Reading a Binder's Interface on an AAA+ ATPase Domain

The target is an AAA+ ATPase domain-containing protein, a member of a family that uses ATP to drive mechanical work in the cell. The binder is a minibinder of 63 residues. Structures and changes in binding alike are computed here, not measured, so whether any design really binds is unknown.

Target sequence: MQLRKSERKQAKIKMALQGSSGSGKSLSSLLLAKGLTNDNLTKVAVIDTENGSADLYAHLGNYNVLPLQPPYTPEKFIQAISVCEEAGMEVIILDSISQVWDELIDYHSKLPGNSFTNWNKVTPRQKAFIDKILQCNAHVIATMRTKQDYVLQQKDGKYVPEKVGLKAVQRDDVSYEFTIVFDIDIKHFAIASKDRTNLFSGKPEFMINTSTGKRILEWCTSPTKEEDVKQRIEECLSVSQLMELYKEYPSFQLPLKALYQAKKEQLEQLVKPENFSQNGNSISSRT
Starting binder: MTEDELKYLVRFLSIALRMLIRDGASERYIAEVSDDYEIAIRELERVRRENPGSTSEGEFRRL

Here is the predicted structure of the unmutated complex.
């Protein structure tokens, strides 16, 4: 264990790109990483499980490649991330983290005994891998296979074979831990399916480029980010809104605890009769 | 299992099922993993119902 001083730290983005083969996830990752490093690809490392596909874009600049060999275990990824950190990389591209699921599924399928309880031999390893991504002191861009949906089957006479024992698989994927998730289609257009930065939320589809990465870097390095959250605390009109804001920014829960406590108390007092009639009694407000 | 352990399991199995179906895995194994997924969902709902203060929502209420 090592004691450290409390310091103002530059935020590191942990983000994911989802798409099918050929959607341009690897190119988009490198363009984002170029923006995140102010055009310095020497500080970018690609942890490559895609059989050298990361080398296809060497013309973009002098980025680093750490190729992995099968089996693609979570432990190999954790070690590879550490190697990149120790080498001083500022952005680590994981291409592709879907390989970890493939490996862990295969491992589970070969275990004797009870299927459900055997997952206890699997999920701690997956958790350790996700925790390493979230804790590492570099920006991380992970690529993933796009999740299968049922829309591809609806023009086939409306018949979509019901999966054995399933009605529909509910969306609940690894994207929960990432701050930004872009879905990239076969035409290379991206849309944010998750975005806790509000940089891309609600916007039409776009093509990822280096300026996309520069916008994210500006968000990460802006000293006003904490000030923006402080202002949003002051602007909350209800305890419910304040709770949603608290949940939205976990990294600010402890540093801003006193502000959350004070605002919660203030809002609870606003339901008293003597504070009932005010000029600013508008229920519909914009976020 | 803890709520956090069950959350990771539910997420893992959701992705695993989609991969198994897409890749044409055996119907027997898909059914087995589907059953595990349903068990995990029920267990997560039970743990959340029994421990409502263990979430960020619970932490916020205690402020």
């Amino acid at each position: 264990m090592q004691l450290r001083k409390s310091e103002r730290k530059q935020a590191k983005i942990k983000m994911a790109l989802q798409g099918s083969s050929g959607s341009g996830k690897s190119l988009s990752s490198l363009l984002l990483a170029k923006g995140l490093t102010n055009d310095n690809l020497t500080k970018v490392a690609v942890i490559d499980t895609e059989n050298g596909s990361a080398d296809l874009y060497a013309h973009l600049g002098n980025y680093n490649v750490l190729p992995l060999q099968p089996p693609y275990t979570p432990e190999k990824f954790i070690q590879a991330i550490s190697v990149c950190e120790e080498a001083g990389m500022e952005v680590i591209i994981l291409d592709s983290i879907s390989q970890v699921w493939d490996e862990l599924i295969d491992y589970h399928s070969k275990l004797p005994g009870n299927s459900f309880t055997n997952w206890n031999k699997v999920t701690p390893r997956q958790k350790a891998f996700i925790d390493k991504i979230l804790q590492c002191n570099a920006h991380v861009i992970a690529t993933m296979r796009t999740k299968q949906d049922y829309v591809l089957q609806q023009k086939d006479g409306k018949y979509v074979p019901e999966k054995v024992g399933l009605k529909a698989v509910q969306r609940d994927d690894v994207s929960y831990e990432f701050t930004i998730v872009f879905d990239i289609d076969i035409k290379h257009f991206a849309i944010a399916s998750k975005d806790r930065t509000n940089l891309f939320s609600g916007k039409p589809e776009f093509m990822i480029n280096t300026s996309t990465g520069k916008r994210i870097l500006e968000w990460c390095t802006s000293p006003t980010k904490e000030e923006d959250v402080k202002q949003r605390i002051e602007e909350c009109l209800s305890v419910s809104q304040l709770m949603e804001l608290y949940k939205e920014y976990p990294s600010f829960q402890l540093p801003l605890k006193a502000l959350y406590q004070a605002k919660k108390e203030q809002l609870e007092q606003l339901v008293k009769p003597e504070n009932f009639s005010q000029n600013g009694n508008s229920i519909s407000s914009r976020t | 299992m803890t709520e956090d352990e069950l959350k990771y399991l539910v997420r893992f199995l959701s992705i695993a099922l989609r991969m198994l179906i897409r890749d044409g895995a055996s119907e027997r194994y898909i059914a087995e993993v589907s059953d595990d997924y349903e068990i995990a969902i029920r267990e997560l709902e039970r743990v959340r119902r029994e421990n409502p203060g263990s979430t960020s929502e619970g932490e916020f209420r205690r402020l």

The site on the target is mostly helical. It offers a nonpolar surface (W101, L104, I105, F116, W119, V122) edged with charge: acidic D102, D172, D173 and E177, basic K127, R145 and K147. The binder has three helices. Helix 1 lies along the nonpolar surface, helix 2 reaches S115 and F116, and helix 3 sits apart, near target residues M243, Y246 and K264. The starting design is the first baseline, and each mutant is compared with the baseline of its moment.

1. Problem: Explain whether the F12D, A40M, R61W, L63Y mutant gains or loses affinity for the target compared with the baseline. Solution: It loses affinity, by a large predicted margin, and the baseline stays. In the baseline, binder F12 on helix 1 sits among target W101, L104, I105, W119, V122 and Q126. A40 only grazes F116, while R61 and L63 hold K264 through their backbones. The mutant cannot be placed on the target with confidence, so it has no new contacts to read. A likely factor is F12D, which would put a negative charge against a nonpolar surface, though the four substitutions are not separated.

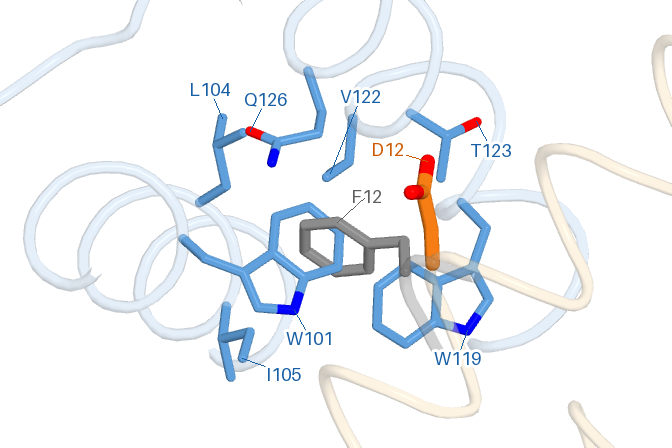
Binder substitution F12D, with the old side chain in gray, the new one in orange, and target residues including W101, L104, I105 and W119 in blue. Throughout, dashed lines are the polar contacts of just the one model drawn; the discussion ignores those that don't recur across predictions.

2. Problem: Does L20A with E59D make this a better binder? Solution: No, a worse one, by prediction, and the baseline stays. Binder L20, on helix 1, covers target I105; A20 has no lasting contact. E59, on helix 3, lightly touches Y246 and Q253, and D59 loses even that. Nearby, F12 lets go of L104, A16 of I105 and M19 of S98. Alanine is probably too small to cover I105, but E59D changes at the same time and shares the doubt.

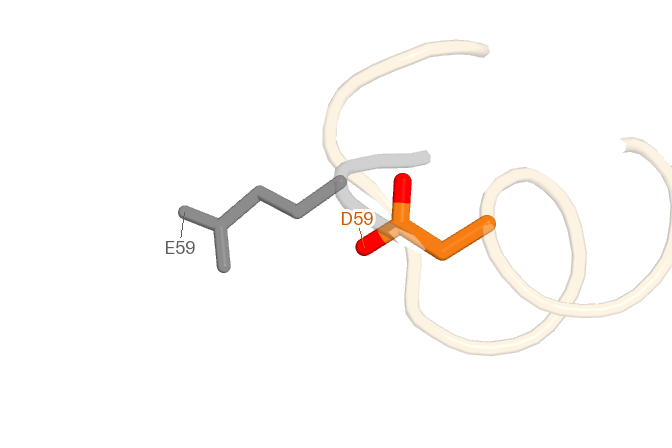
Binder substitution E59D, with the old binder laid onto the new pose and no target residue close enough to be drawn.

3. Problem: Could R11L, L20M, A31I and A40R together boost the avidity of the binder for the target? Solution: No, they likely reduce binding, and the baseline stays. On helix 1, R11 forms salt bridges with target D172 and E177; L11 instead rests on V174 and Y176. M20 still covers I105, and I31 touches nothing, as A31 did. R40 gains a hydrogen bond to the backbone of F116, yet L9 loses its own contact with F116, and D36 loses S115. K7 picks up a salt bridge with E177. With gains and losses so mixed, the contacts don't show which substitution costs the binding.

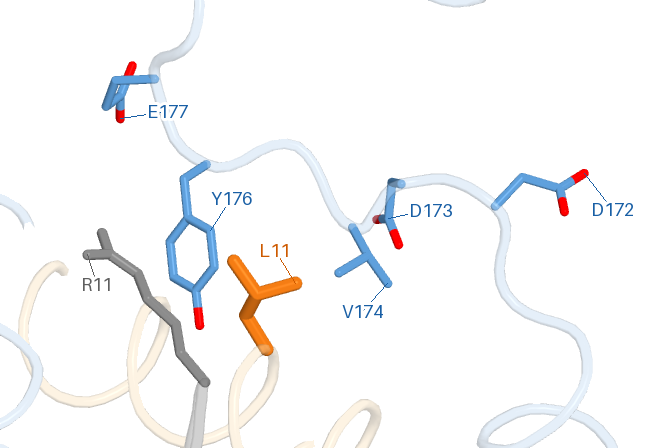
Binder substitution R11L beside target residues D172, D173, V174, Y176 and E177.

4. Problem: What does the mutant D23T, A31K, E32R, D36T do to affinity for the target? Solution: It lowers it, and the predicted drop is large; the baseline stays. Binder D36, on helix 2, hydrogen-bonds to target S115 and W119 and to the backbone of F116. Its neighbor E32 lies against S115, D23 sits near the like charge of D102, and A31 touches nothing. The mutant has no trustworthy pose. Threonine is shorter than aspartate and uncharged, so it may not replace D36's hydrogen bonds, but no substitution is tested alone.

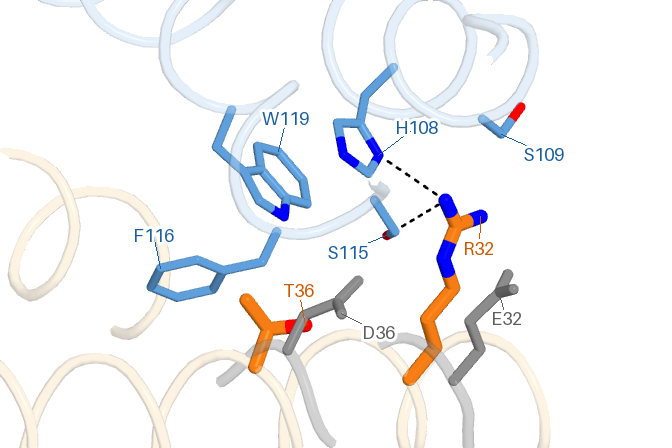
Binder substitutions D36T and E32R near target residues H108, S109, S115, F116 and W119.

5. Problem: The budget covers only mutants that improve binding. Does E27I with I39L qualify? Solution: It doesn't; predicted binding is flat, and the baseline stays. Both positions are on helix 2. E27 touches nothing on the target, while I27 reaches Y159. L39 covers F116 just as I39 does. Isoleucine and leucine are similar in size and equally nonpolar, which probably explains why F116 accepts either. The added contact with Y159 brings no visible benefit.

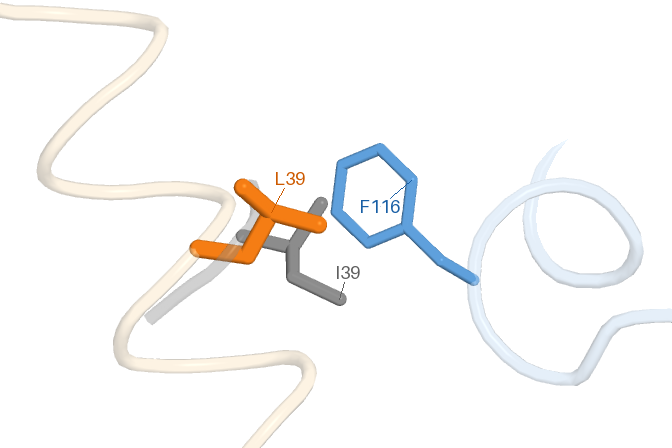
Binder substitution I39L facing target residue F116.

6. Problem: Explain whether the L9A, E32I, E59V, R61K mutant gains or loses affinity compared with the baseline. Solution: It loses affinity, by prediction, and the baseline stays. Binder L9, on helix 1, covers target F116 and W119; A9 merely brushes T123. I32 holds S115 more loosely than E32 does, and V59 keeps only a light touch on Y246. K61 keeps the backbone hydrogen bond to K264. The small alanine likely leaves two aromatic residues less covered, though E32I and E59V may contribute.

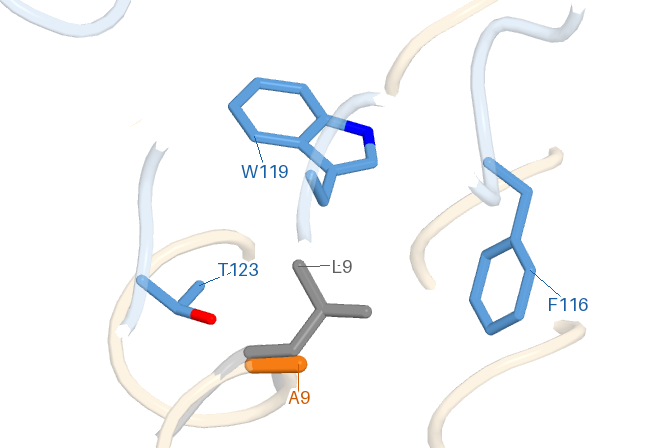
Binder substitution L9A near target residues F116, W119 and T123.

7. Problem: Do A31N, D36E, E38F and E57M make this a better binder? Solution: No, the prediction is a worse one, and the baseline stays. On helix 2, N31 gains a hydrogen bond to target Y159, and F38 newly covers K163 and V164. E36 keeps D36's hydrogen bonds to S115, W119 and the backbone of F116, but no longer packs against W119. On helix 3, M57 still meets M243. The mutant gains more contacts than it loses, so the contacts don't explain the result.

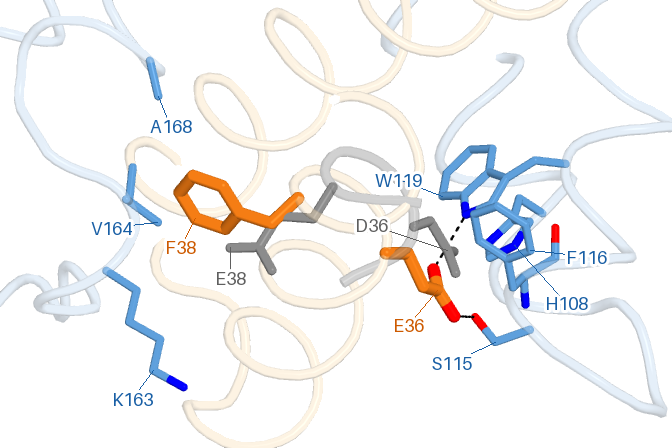
Binder substitutions D36E and E38F among target residues S115, F116, W119, K163 and V164.

8. Problem: Could R11F, M19D, Y29A and S34A boost the avidity of the binder? Solution: No, they likely reduce binding, and the baseline stays. F11 trades R11's salt bridges for contact with target W101, D173 and V174. On helix 1, M19 covers S98 and W101, whereas D19 sits near D102. On helix 2, A29 loses Y29's hydrogen bonds to H108 and the backbone of I105, while A34 gains Y159. The whole pose shifts as well. Two negative charges, D19 and D102, probably repel each other, but the loss of Y29 is an equally open suspect.

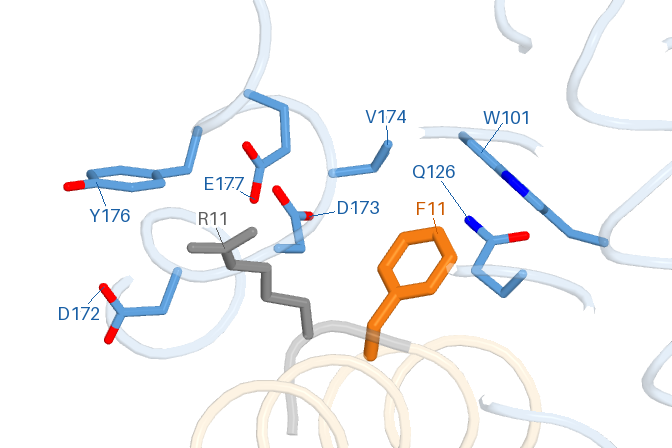
Binder substitution R11F beside target residues W101, D172, D173, V174 and E177 in the mutant that also carries M19D.

9. Problem: What does R11F do to affinity when paired only with A31D? Solution: It leaves it unchanged, by prediction, and the baseline stays. F11 again gives up the salt bridges with target D172 and E177, and rests on W101, D173, V174 and Y176. D31, like A31, touches nothing. The new aromatic contacts may offset the lost charge pairs. If so, R11F is unlikely to be the main cost in the previous mutant.

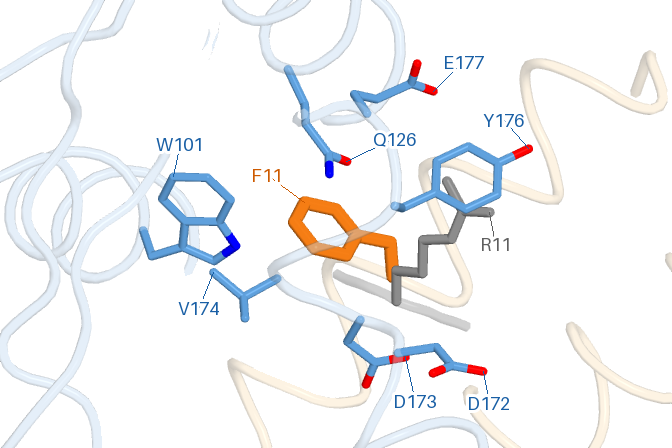
Binder substitution R11F beside target residues W101, D173, V174, Y176 and E177 in the mutant that also carries A31D.

10. Problem: Only improved binding is worth paying for. Does R11N with M19R qualify? Solution: It qualifies; predicted binding goes up, and this mutant becomes the baseline. N11 loses both salt bridges and only grazes target D173 and Y176. R19 keeps M19's contact with W101 and adds a salt bridge with D102. The pose shifts, and R22 moves away from the like charge of R145. Opposite charges attract, so the R19 to D102 pair is a plausible source of the gain, though R11N is not tested apart from it.

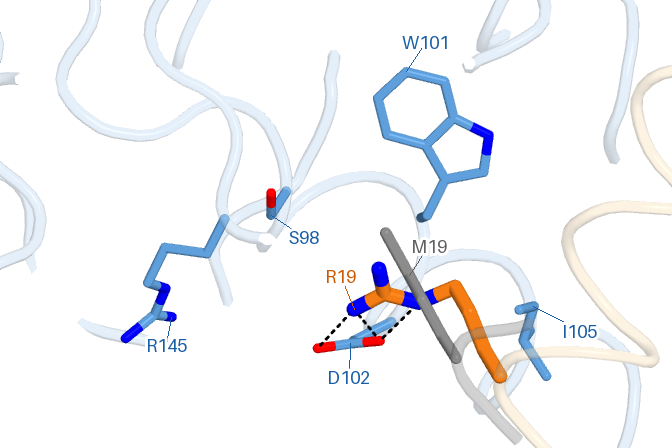
Binder substitution M19R near target residues S98, W101, D102, I105 and R145.

11. Problem: Explain whether F12M with R22G gains or loses affinity compared with the new baseline. Solution: It gains affinity, by prediction, and becomes the baseline. M12 remains on the nonpolar surface, keeping target W119, V122 and Q126 and exchanging W101 and T123 for L104 and I105. R22 had only light contacts, and G22 keeps one, with Q148. Nearby, N11 gains a hydrogen bond to Q126, as does the backbone of Y8. Methionine is nonpolar like phenylalanine, which fits its acceptance here, but the source of the gain is not isolated.

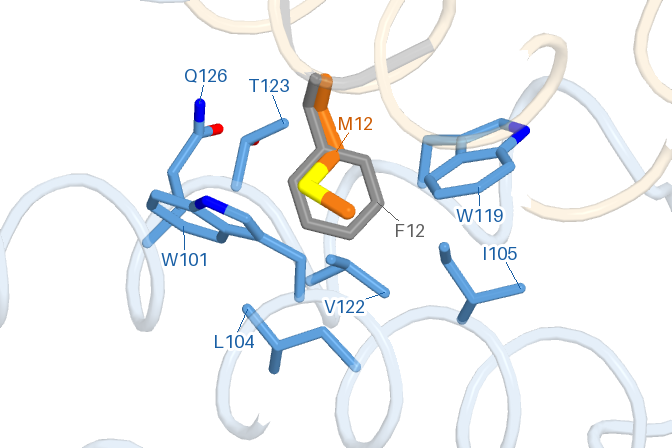
Binder substitution F12M, with the old binder laid onto the new pose, among target residues W101, L104, I105, W119 and V122.

12. Problem: Do Y8N, N11Q, Y29R and F60M make this a better binder? Solution: Yes, by prediction, and the mutant becomes the baseline. N8 keeps its backbone hydrogen bond to target Q126 but drops Y8's packing. Q11 hydrogen-bonds to both Q126 and E177, and lies against D172 and V174. R29 hydrogen-bonds to H108 and the backbone of I105. M60, on helix 3, loses every contact F60 had, and R61 and E57 let go too. Q11's longer polar side chain may help by reaching E177, but the four substitutions are not separated.

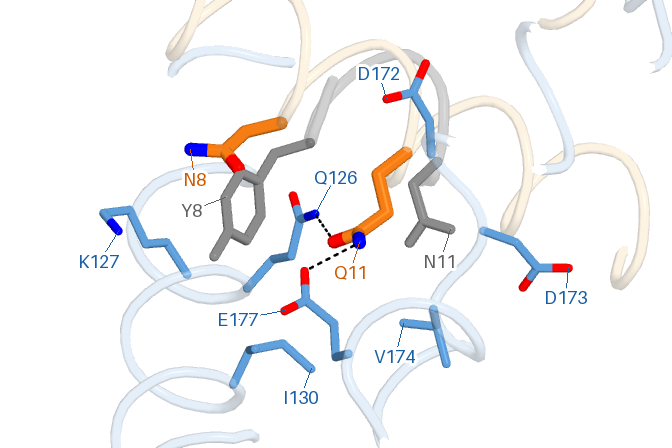
Binder substitutions N11Q and Y8N near target residues Q126, K127, D172, V174 and E177.

13. Problem: Could L9T, V10N, L20V and I21F boost the avidity of the binder? Solution: No, they likely reduce binding, and the baseline stays. All four lie on helix 1. T9 only skims target F116, W119 and T123, which L9 covers firmly. N10 loses D172, V20 barely reaches I105, and F21 swaps P161 for K163. N8 also loses its backbone hydrogen bond to Q126. The likely theme is thinner nonpolar cover, with no single substitution to blame.

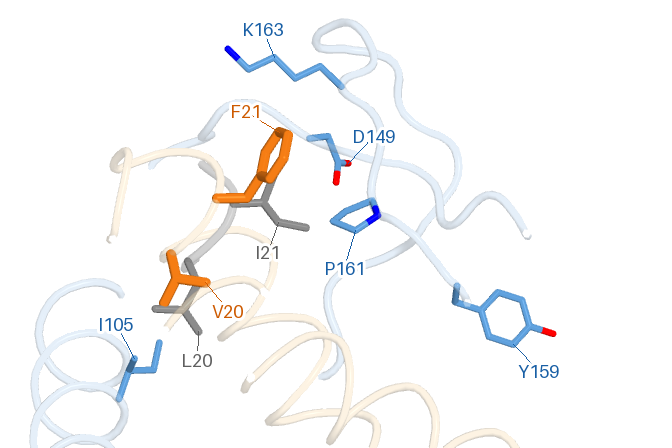
Binder substitutions I21F and L20V near target residues I105, Y159, P161 and K163.

14. Problem: What does R18D with I41W do to affinity for the target? Solution: It leaves it unchanged, by prediction, and the baseline stays. R18, on helix 1, pairs with target D173 but also sits near the like charge of K147. D18 gives up that salt bridge, stays against K147, and hydrogen-bonds to the backbone of Q148. On helix 2, W41 packs against R171, where I41 only grazed A168. The pose shifts too. Gains and losses may simply balance.

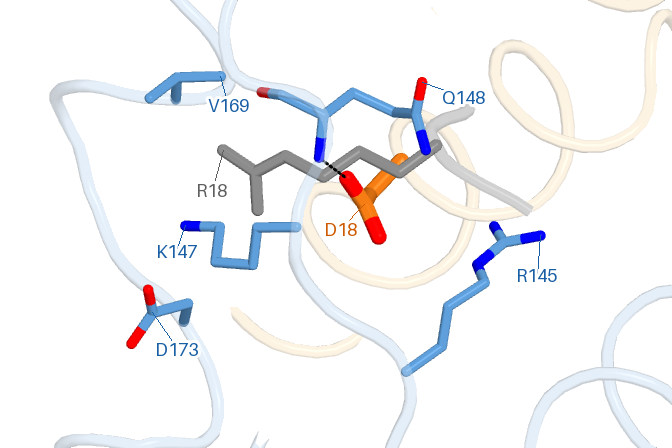
Binder substitution R18D near target residues R145, K147, Q148, V169 and D173.

The best design overall is the mutant from problem 12. It carries Y8N, R11Q, F12M, M19R, R22G, Y29R and F60M relative to the start, and is predicted to bind far better.

Final binder: MTEDELKNLVQMLSIALRRLIGDGASERRIAEVSDDYEIAIRELERVRRENPGSTSEGEMRRL

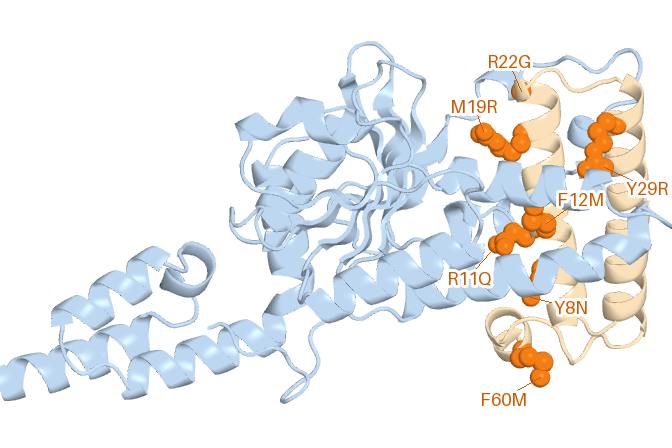
The whole final complex, with the target in pale blue, the binder in pale orange, and the side chains that differ from the start as orange spheres.

What does this target want from a binder? The predictions favor a helix 1 that keeps the nonpolar surface covered. Positions 9 and 20 seem to need bulky nonpolar side chains: the mutants with alanine or threonine at 9, and with alanine or valine at 20, all fare worse, though always in company. Position 12 takes phenylalanine or methionine, and aspartate there is best avoided. Position 19 suits arginine, which can pair with target D102; aspartate there faces a like charge.

Position 11 is more forgiving. Its original salt bridges are not essential, and glutamine, which reaches Q126 and E177, sits in the best design. On helix 2, D36 is worth keeping for its hydrogen bonds around S115, F116 and W119, since both mutants that replace it do worse. Arginine at 29 keeps polar contacts with H108 and the I105 backbone, and position 39 accepts isoleucine or leucine. Helix 3 contacts look less critical, because the best design loses them at position 60. Above all, adding contacts is no guarantee of stronger predicted binding.